# Editing an antibody against ray parvalbumin alpha

A glutamate projects from a helix of parvalbumin alpha, a calcium-binding protein of the ray Raja clavata, and meets the tyrosines and arginine of an antibody loop. The steps below edit the antibody Fv that holds it. Every structure and every effect on binding described here is computed, not measured.

Target sequence: SSKITSILNPADITKALEQCAAGFHHTAFFKASGLSKKSDAELAEIFNVLDGDQSGYIEVEELKNFLKCFSDGARVLNDKETSNFLAAGDSDGDHKIGVDEFKSMAKMT

Starting Fv: VH: EVQLVQSGAEVKKPGESLKISCKGSGYNFTQYLLGWVRQMPGKGLEWMGYIYPGLGLKRYSEKFKVQVTISADKSISTAYLQWSSLKASDTAMYYCARAGAAGLDEDDPPVWGQGTLVTVSS VL: DIVMTQTPLSLSVTPGQPASISCRSSQSPEDFYGYPALHWYLQKPGQSPQLLIYEVSSRASGVPDRFSGSGSGTDFTLKISRVEAEDVGVYYCMQLQFMIMTFGQGTKVEIK

Folding the sequences together gives this model.
């Protein structure tokens, strides 16, 4: 939403969402959206928007709706996409992604 | 159960306009790309462009971008391909196709319409 | 611009014999997505194209195991271990790039 567009270029968001329409891979999205180039502080702000219940973690239900956080018209991730995304960020196996794991994922692109 | 149903065959004369349709059912129309593919008689498949209804985006192949208009009406889950002035060289079969989830989900494959034959002759 | 080149453009095969179709891309499909967006379609006479193989080697639902795909980089192959009468049609490789579909020229497979 507006917090996200204060950090990320709306044109880059649109391009990233378009490129992931037929298949999502987090590294491609992070690169195309510009997330991979953001500071730790900026990534933490994005994480806080993604963490809708402010639990400190992104859980499976929030991850399924990852793309919708960037545009209401974006699609929901399917189960395989969600599982792969979670596996890439869930270093301790608790089925959640914390802010440090999120930052690490963004920087590995 | 996911289906794309296209409008019926058309016989037209050069210079006439035409709008053919592709209605999607069994899925959330706004969440998927829907593309148009041309197949001239006896020839292969050519991508023409797509529309992404949820984001209001569309893209055209360079070959087709000045020849056709792609649009959609989300309220009736229908995409359109439109010519303002048909030429005899527009005679072809036209397919709509919904993109599947690439990569990992065999339960969400691409879906193709049945095709609309457009014949343009005097 | 990406060019997809299929060889041969036509095959005439004795029933029960194998068939092999090559597809060469001018640019690797993995360069765009980090996974291989290279797919194979079959268009039987009078029908819409049907997905046969996705992501180089994965069979679509309901596709018999006599169909297999392989390849990497820019070179890909579709094989039919034993051609049957129902396999007649035109086979296309397709590469997805930034949501653009690029098809090969097609390979017509016939029974002789």
């Amino acid at each position: 939403s507006s917090k996200i567009t204060s950090i990320l270029n709306p044109a880059d968001i649109t391009k990233a969402l378009e490129q992931c329409a037929a298949g999502f891979h987090h590294t491609a999205f992070f690169k195309a959206s510009g997330l991979s180039k953001k500071s730790d502080a900026e990534l933490a702000e994005i994480f806080n928007v993604l963490d809708g219940d402010q639990s400190g973690y992104i859980e499976v239900e929030e991850l399924k709706n990852f793309l919708k956080c960037f545009s209401d018209g974006a699609r929901v991730l399917n189960d395989k996409e969600t599982s792969n995304f979670l596996a890439a960020g869930d270093s301790d196996g608790d089925h959640k992604i914390g802010v440090d794991e999120f930052k690490s994922m963004a920087k590995m692109t | 159960e996911v289906q794309l149903v296209q409008s019926g065959a058309e016989v037209k004369k050069p210079g006439e306009s035409l709008k053919i349709s592709c209605k999607g059912s069994g899925y959330n129309f706004t969440q998927y790309l829907l593309g148009w593919v041309r197949q001239m008689p006896g020839k292969g498949l050519e991508w023409m462009g797509y529309i992404y209804p949820g984001l209001g985006l569309k893209r055209y192949s360079e070959k087709f971008k000045v020849q056709v208009t792609i649009s959609a009406d989300k309220s009736i889950s229908t995409a359109y391909l439109q010519w303002s002035s048909l030429k005899a060289s527009d005679t072809a079969m036209y397919y709509c196709a919904r993109a599947g989830a690439a990569g990992l989900d065999e339960d969400d494959p691409p879906v193709w319409g049945q095709g609309t034959l457009v014949t343009v002759s005097s | 611009d990406i060019v997809m080149t299929q060889t041969p453009l036509s095959l005439s095969v004795t029933p029960g014999q194998p068939a092999s179709i090559s597809c060469r891309s001018s640019q690797s499909p993995e360069d765009f997505y980090g996974y291989p967006a290279l797919h194979w379609y079959l268009q039987k006479p009078g029908q819409s194209p049907q997905l046969l193989i996705y992501e180089v080697s994965s069979r679509a639902s309901g596709v018999p195991d006599r169909f297999s795909g392989s390849g990497s980089g820019t070179d890909f192959t579709l094989k039919i271990s034993r051609v049957e009468a129902e396999d007649v049609g035109v086979y296309y490789c397709m590469q997805l790039q930034f949501m653009i579909m690029t098809f090969g020229q097609g390979t017509k497979v016939e029974i002789k």

HC and LC mark the antibody's heavy and light chains, and residues without either prefix belong to the target. Numbering runs sequentially along each chain rather than by an antibody scheme.

The glutamate, target E18, forms a salt bridge with HC R59, hydrogen-bonds to HC Y50 and lies against HC Y52, all in CDR-H2. CDR-H3 reaches the target's loops at A22, N78 and K80. This design is the first running best.

## Step 1: HC L33Y

HC L33, in CDR-H1, rests against target A21. Replacing it with tyrosine is predicted to impair binding severely, and the leucine stays. No reliable pose emerges, possibly because the space beside A21 cannot hold an aromatic ring.

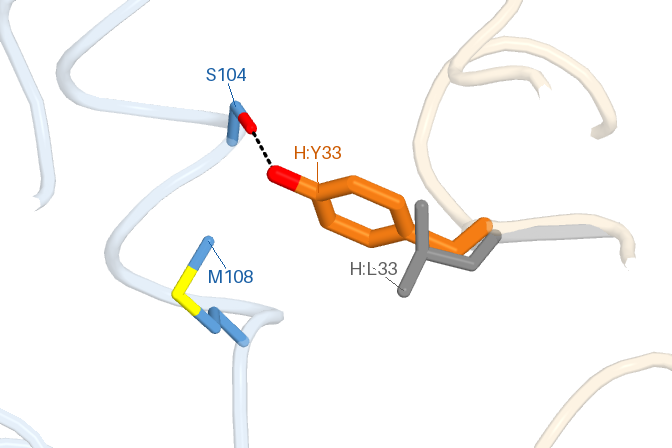
HC L33Y, with the old binder overlaid on the new pose, shows the old side chain in gray, the new in orange, and target S104 and M108 in blue. The close-ups each come from a single predicted structure, whose polar contacts are dashed; the text counts only contacts that most of the models share.

## Step 2: HC L57R/A101R

HC L57 in CDR-H2 lies against target T14 and E18, while HC A101 in CDR-H3 only grazes A22 and N78. The double edit is computed to be favorable and becomes the running best.

HC R57 preserves the packing and adds a salt bridge to E18, as arginine's hydrocarbon stem and charged tip allow. HC R101 hydrogen-bonds to the A21 backbone and touches A22 and R75, despite sharing the latter's charge. LC Y35 also gains a hydrogen bond to N84. The new polar contacts plausibly explain the gain, but neither edit can be credited alone.

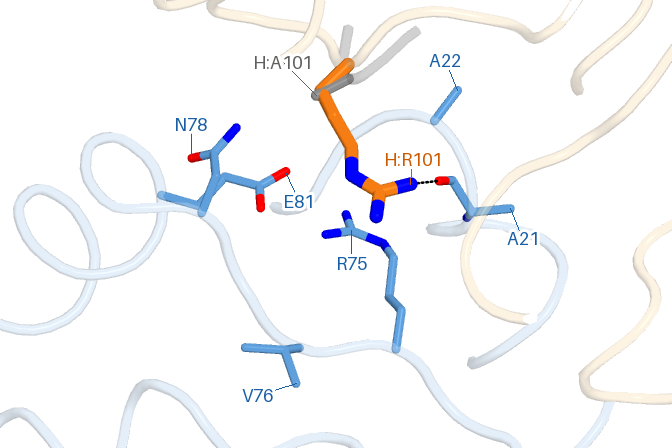
HC A101R is shown with target A21, A22, R75, V76, N78 and E81.

## Step 3: HC R101D

This edit reverses the charge of HC R101, which bonds to the A21 backbone beside positive R75. Predicted binding is far weaker, so arginine is retained. The variant has no dependable pose. Aspartate may fail because it is short and its side chain cannot donate that hydrogen bond, whatever its attraction to R75.

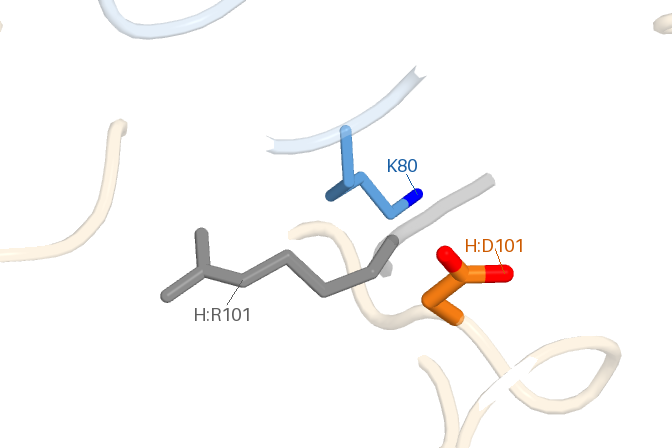
HC R101D is shown with target K80, the old binder overlaid on the new pose.

## Step 4: HC K58I

HC K58 lies between the CDR-H2 arginines and makes no lasting target contact. Isoleucine is predicted to stabilize the complex and is carried forward. It makes no lasting contact either, so the interface offers no direct explanation.

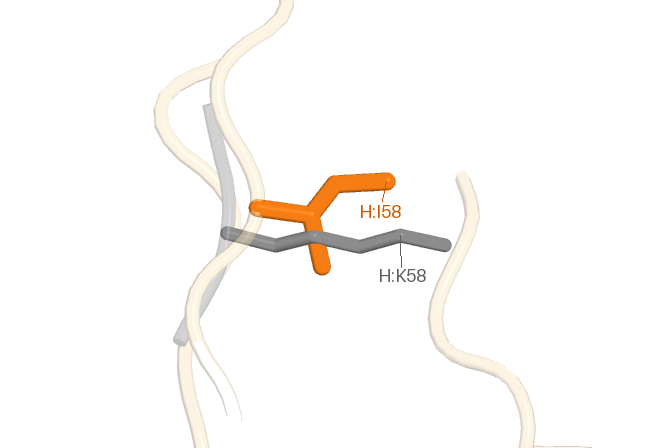
HC K58I is shown with no target residue near enough to draw.

## Step 5: HC G103Y

HC G103 in CDR-H3 hydrogen-bonds through its backbone to target K80. With tyrosine, predicted binding is essentially unchanged, and the running best stands. The bond gives way to a glancing contact. HC L104 gains packing against N78, K80 and E81 while the light chain loses contacts with Q19, A21 and G23, suggesting an even trade.

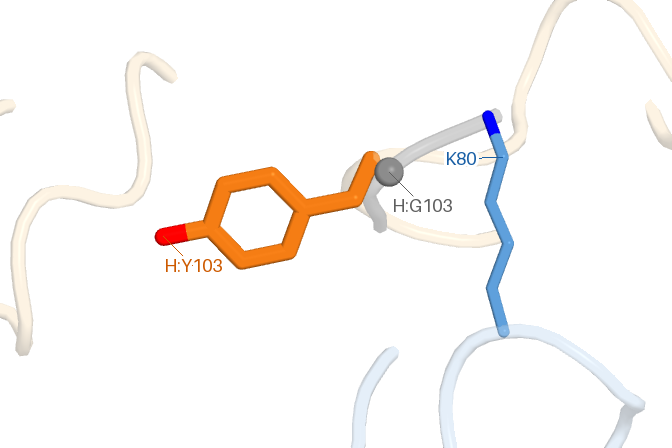
HC G103Y is shown beside target K80.

## Step 6: LC F98G

LC F98 in CDR-L3 touches Q19 in the starting design but has no consistent partner in the running best. The glycine variant is predicted to bind more tightly and is adopted.

Glycine itself stays off the target. LC F32 shifts from Q19 and A28 to G23, LC Y33 reaches N84, and HC R101 leaves A22. Removing the ring may let the neighboring CDR-L1 settle differently.

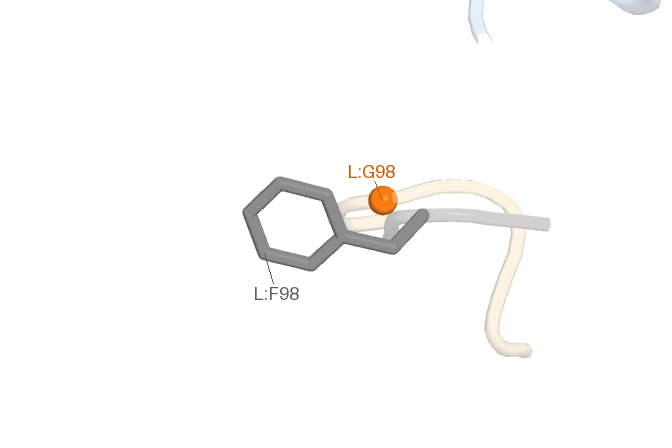
LC F98G is shown with no target residue in drawing range.

## Step 7: HC G103Y

The tyrosine edit recurs in the new running best, where the HC G103 backbone still bonds to K80. It is again computed to be neutral and is not kept. The ring now lies against K80 and HC L55 reaches A74, perhaps offsetting the loss of the hydrogen bond and of LC Y33 packing against N84.

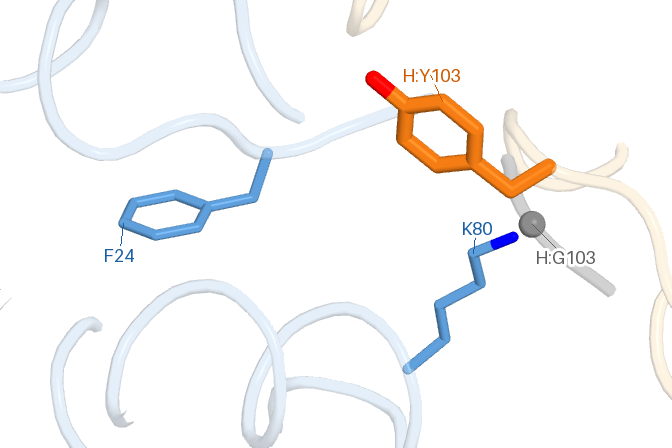
HC G103Y is shown with target F24 and K80.

## Step 8: HC D107E

HC D107 in CDR-H3 has no persistent target contact, and glutamate lengthens it without altering its charge. Predicted binding is probably weaker, so aspartate remains. Glutamate also finds no partner, and a new contact between LC F32 and A22 does not explain the result.

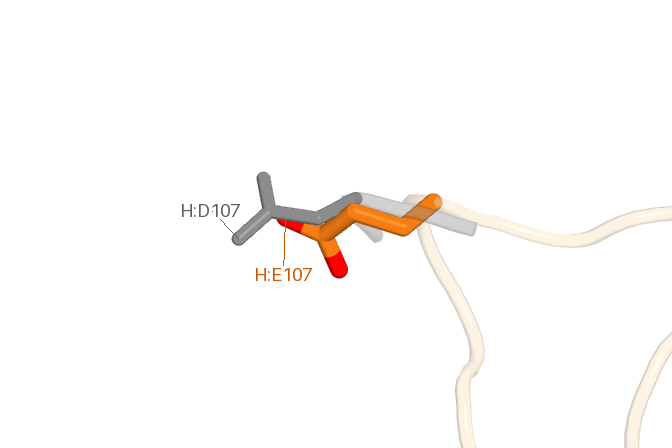
HC D107E is shown without target residues, none being close enough.

## Step 9: HC L55Q

HC L55 in CDR-H2 nestles among target L17, E18 and G73. Glutamine is predicted to destabilize the complex greatly and is discarded. The pose becomes uncertain, but a likely cause is the cost of burying a polar amide against the nonpolar L17.

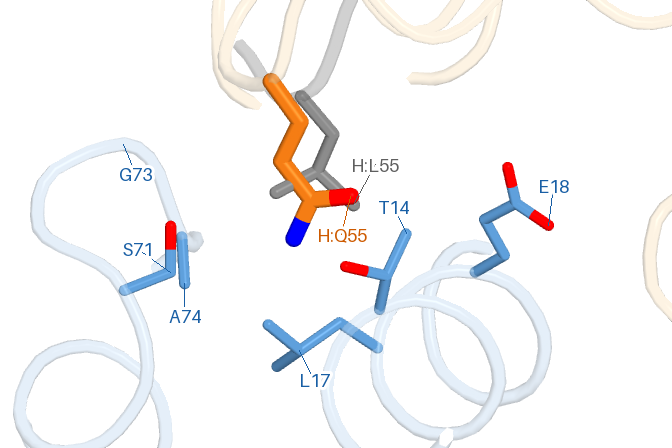
HC L55Q is shown amid target T14, L17, E18, S71, G73 and A74.

## Step 10: LC F32S

The ring of LC F32, in CDR-L1, covers target G23. Serine is computed to be unfavorable, leaving the running best unchanged. Its backbone bonds to H25, but LC Y33 loses packing against F24 and N84, and HC R101 loses its bond to A21. Glycine leaves the target backbone exposed for a flat ring to cover, and the new contacts apparently cannot replace that fit.

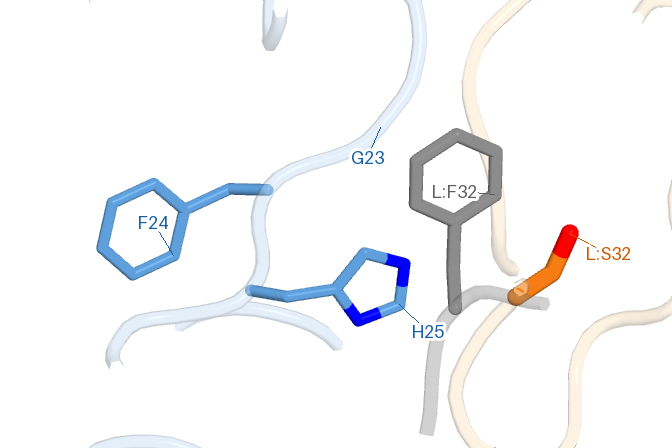
LC F32S is shown with target G23, F24 and H25.

## Step 11: HC R57H/L104Q

HC R57 touches T14 and forms a salt bridge with E18, while the backbone of HC L104 in CDR-H3 bonds to K80. Together the edits are predicted to impair binding, and both are dropped.

Histidine keeps the packing without the salt bridge, glutamine merely brushes K80, and HC Y52 slips off E18. A shorter, mostly neutral histidine likely suits E18 less well, although either edit could be responsible.

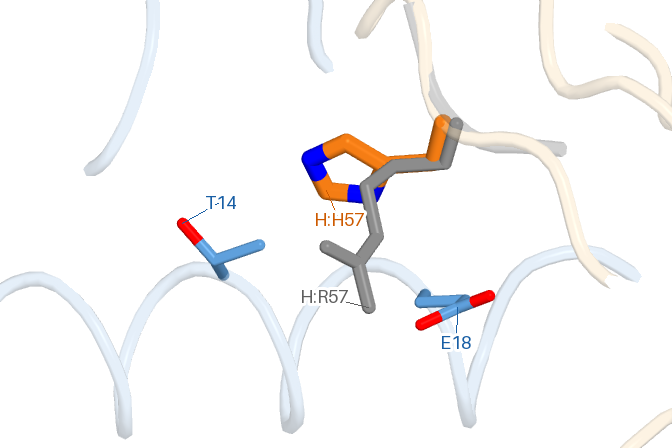
HC R57H is shown with target T14 and E18.

## Step 12: HC Q31W

HC Q31 in CDR-H1 leans on target R75. The tryptophan variant is predicted to bind about equally well, so glutamine stays. The ring extends to V76 and LC Y35 engages K80, but LC Y33 leaves F24 and HC D105 approaches the similarly charged D79. These effects may cancel.

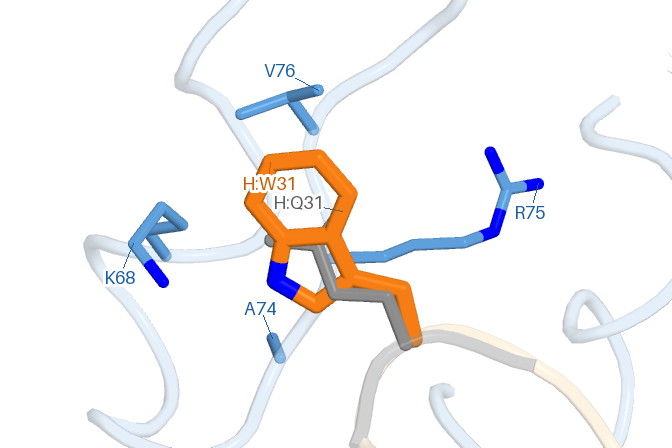
HC Q31W is shown with target K68, A74, R75 and V76.

## Step 13: LC F32D/Y33F

LC F32 covers G23, while LC Y33 contacts F24, H25 and N84 and hydrogen-bonds to the backbone and side chain of H26. This variant is predicted to bind more weakly and is set aside.

Aspartate has no stable partner. Phenylalanine, lacking the hydroxyl, loses the H26 bonds and rests on H25 and T27. Either loss could matter, and a new bond from LC D31 to H25 apparently does not compensate.

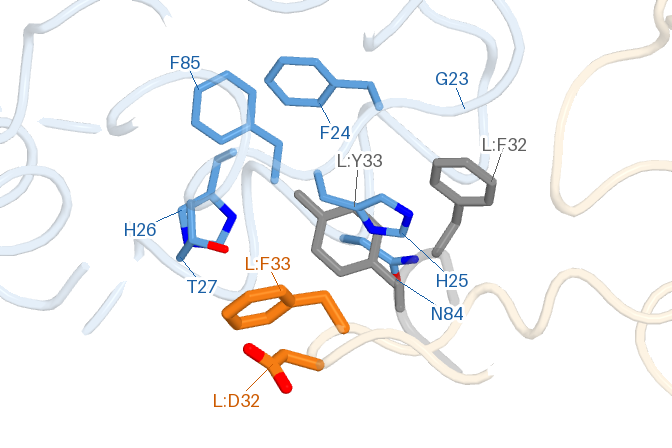
LC F32D/Y33F is shown with target G23 through T27, N84 and F85.

## Step 14: LC F32D

Here aspartate replaces the ring over G23 while LC Y33 is preserved. The single edit is also computed to be unfavorable, and phenylalanine is kept. Aspartate again finds no partner, and LC Y33 moves onto G23, giving up F24 and N84. Serine causes the same losses, suggesting that LC F32 helps position its neighbor.

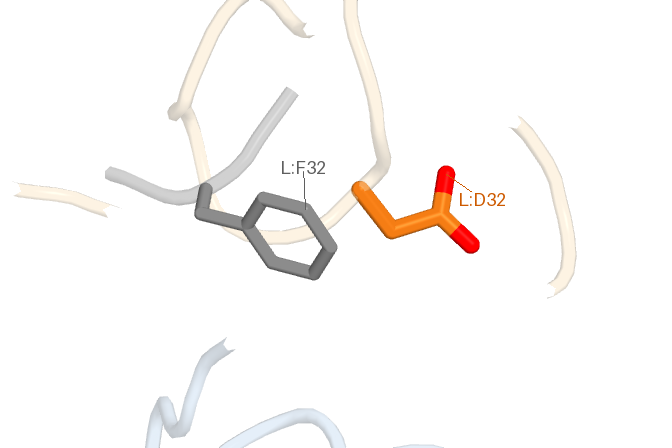
LC F32D is shown with the old binder overlaid on the new pose and no target residue near enough to draw.

## Step 15: HC L55W/R101F

HC L55 fits against L17, E18 and G73, and HC R101 bonds to A21 while lying along R75. The aromatic pair is predicted to impair binding drastically and is rejected. No trustworthy pose results. Crowding near L17 and loss of the A21 bond are both plausible causes, but their effects cannot be separated.

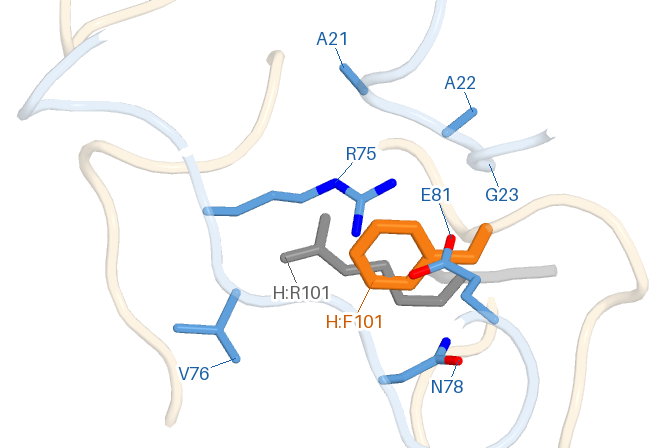
HC R101F is shown with target A21 through G23, R75, V76, N78 and E81.

## The resulting design

The best design overall carries HC L57R/K58I/A101R and LC F98G, and its predicted binding is far stronger than that of the starting Fv.

Final Fv: VH: EVQLVQSGAEVKKPGESLKISCKGSGYNFTQYLLGWVRQMPGKGLEWMGYIYPGLGRIRYSEKFKVQVTISADKSISTAYLQWSSLKASDTAMYYCARAGRAGLDEDDPPVWGQGTLVTVSS VL: DIVMTQTPLSLSVTPGQPASISCRSSQSPEDFYGYPALHWYLQKPGQSPQLLIYEVSSRASGVPDRFSGSGSGTDFTLKISRVEAEDVGVYYCMQLQGMIMTFGQGTKVEIK

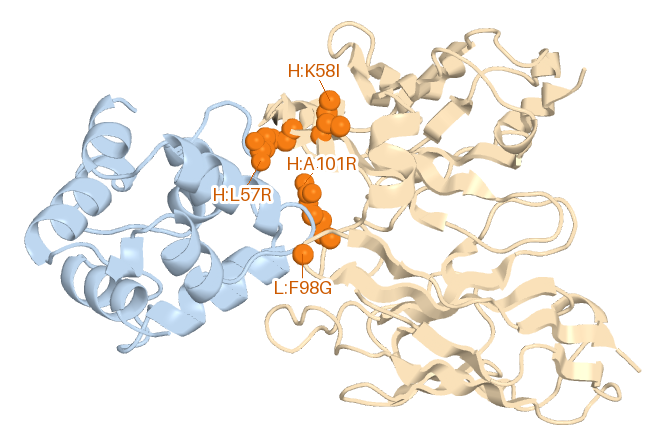
The final complex shows the target in pale blue, the binder in pale orange, and side chains that differ from the start as orange spheres.

## What this target wants

The predictions favor surrounding target E18 with arginine at HC 57 and tyrosines at HC 50 and 52. Moderately sized nonpolar side chains suit the adjoining surface, with HC L33 on A21 and HC L55 on L17. In CDR-H3, they favor a long hydrogen-bond donor at HC 101, even beside R75, followed by backbone bonds to A22 and K80. The target loop from G23 to H26 is best matched by the aromatic pair LC F32 and LC Y33. Away from direct contact, HC I58 and LC G98 are preferred.

The same predictions argue against tyrosine at HC 33, a polar amide at HC 55, aspartate at HC 101 and small polar or acidic residues at LC 32. Extra aromatic bulk at HC 31 or HC 103 brings no computed benefit.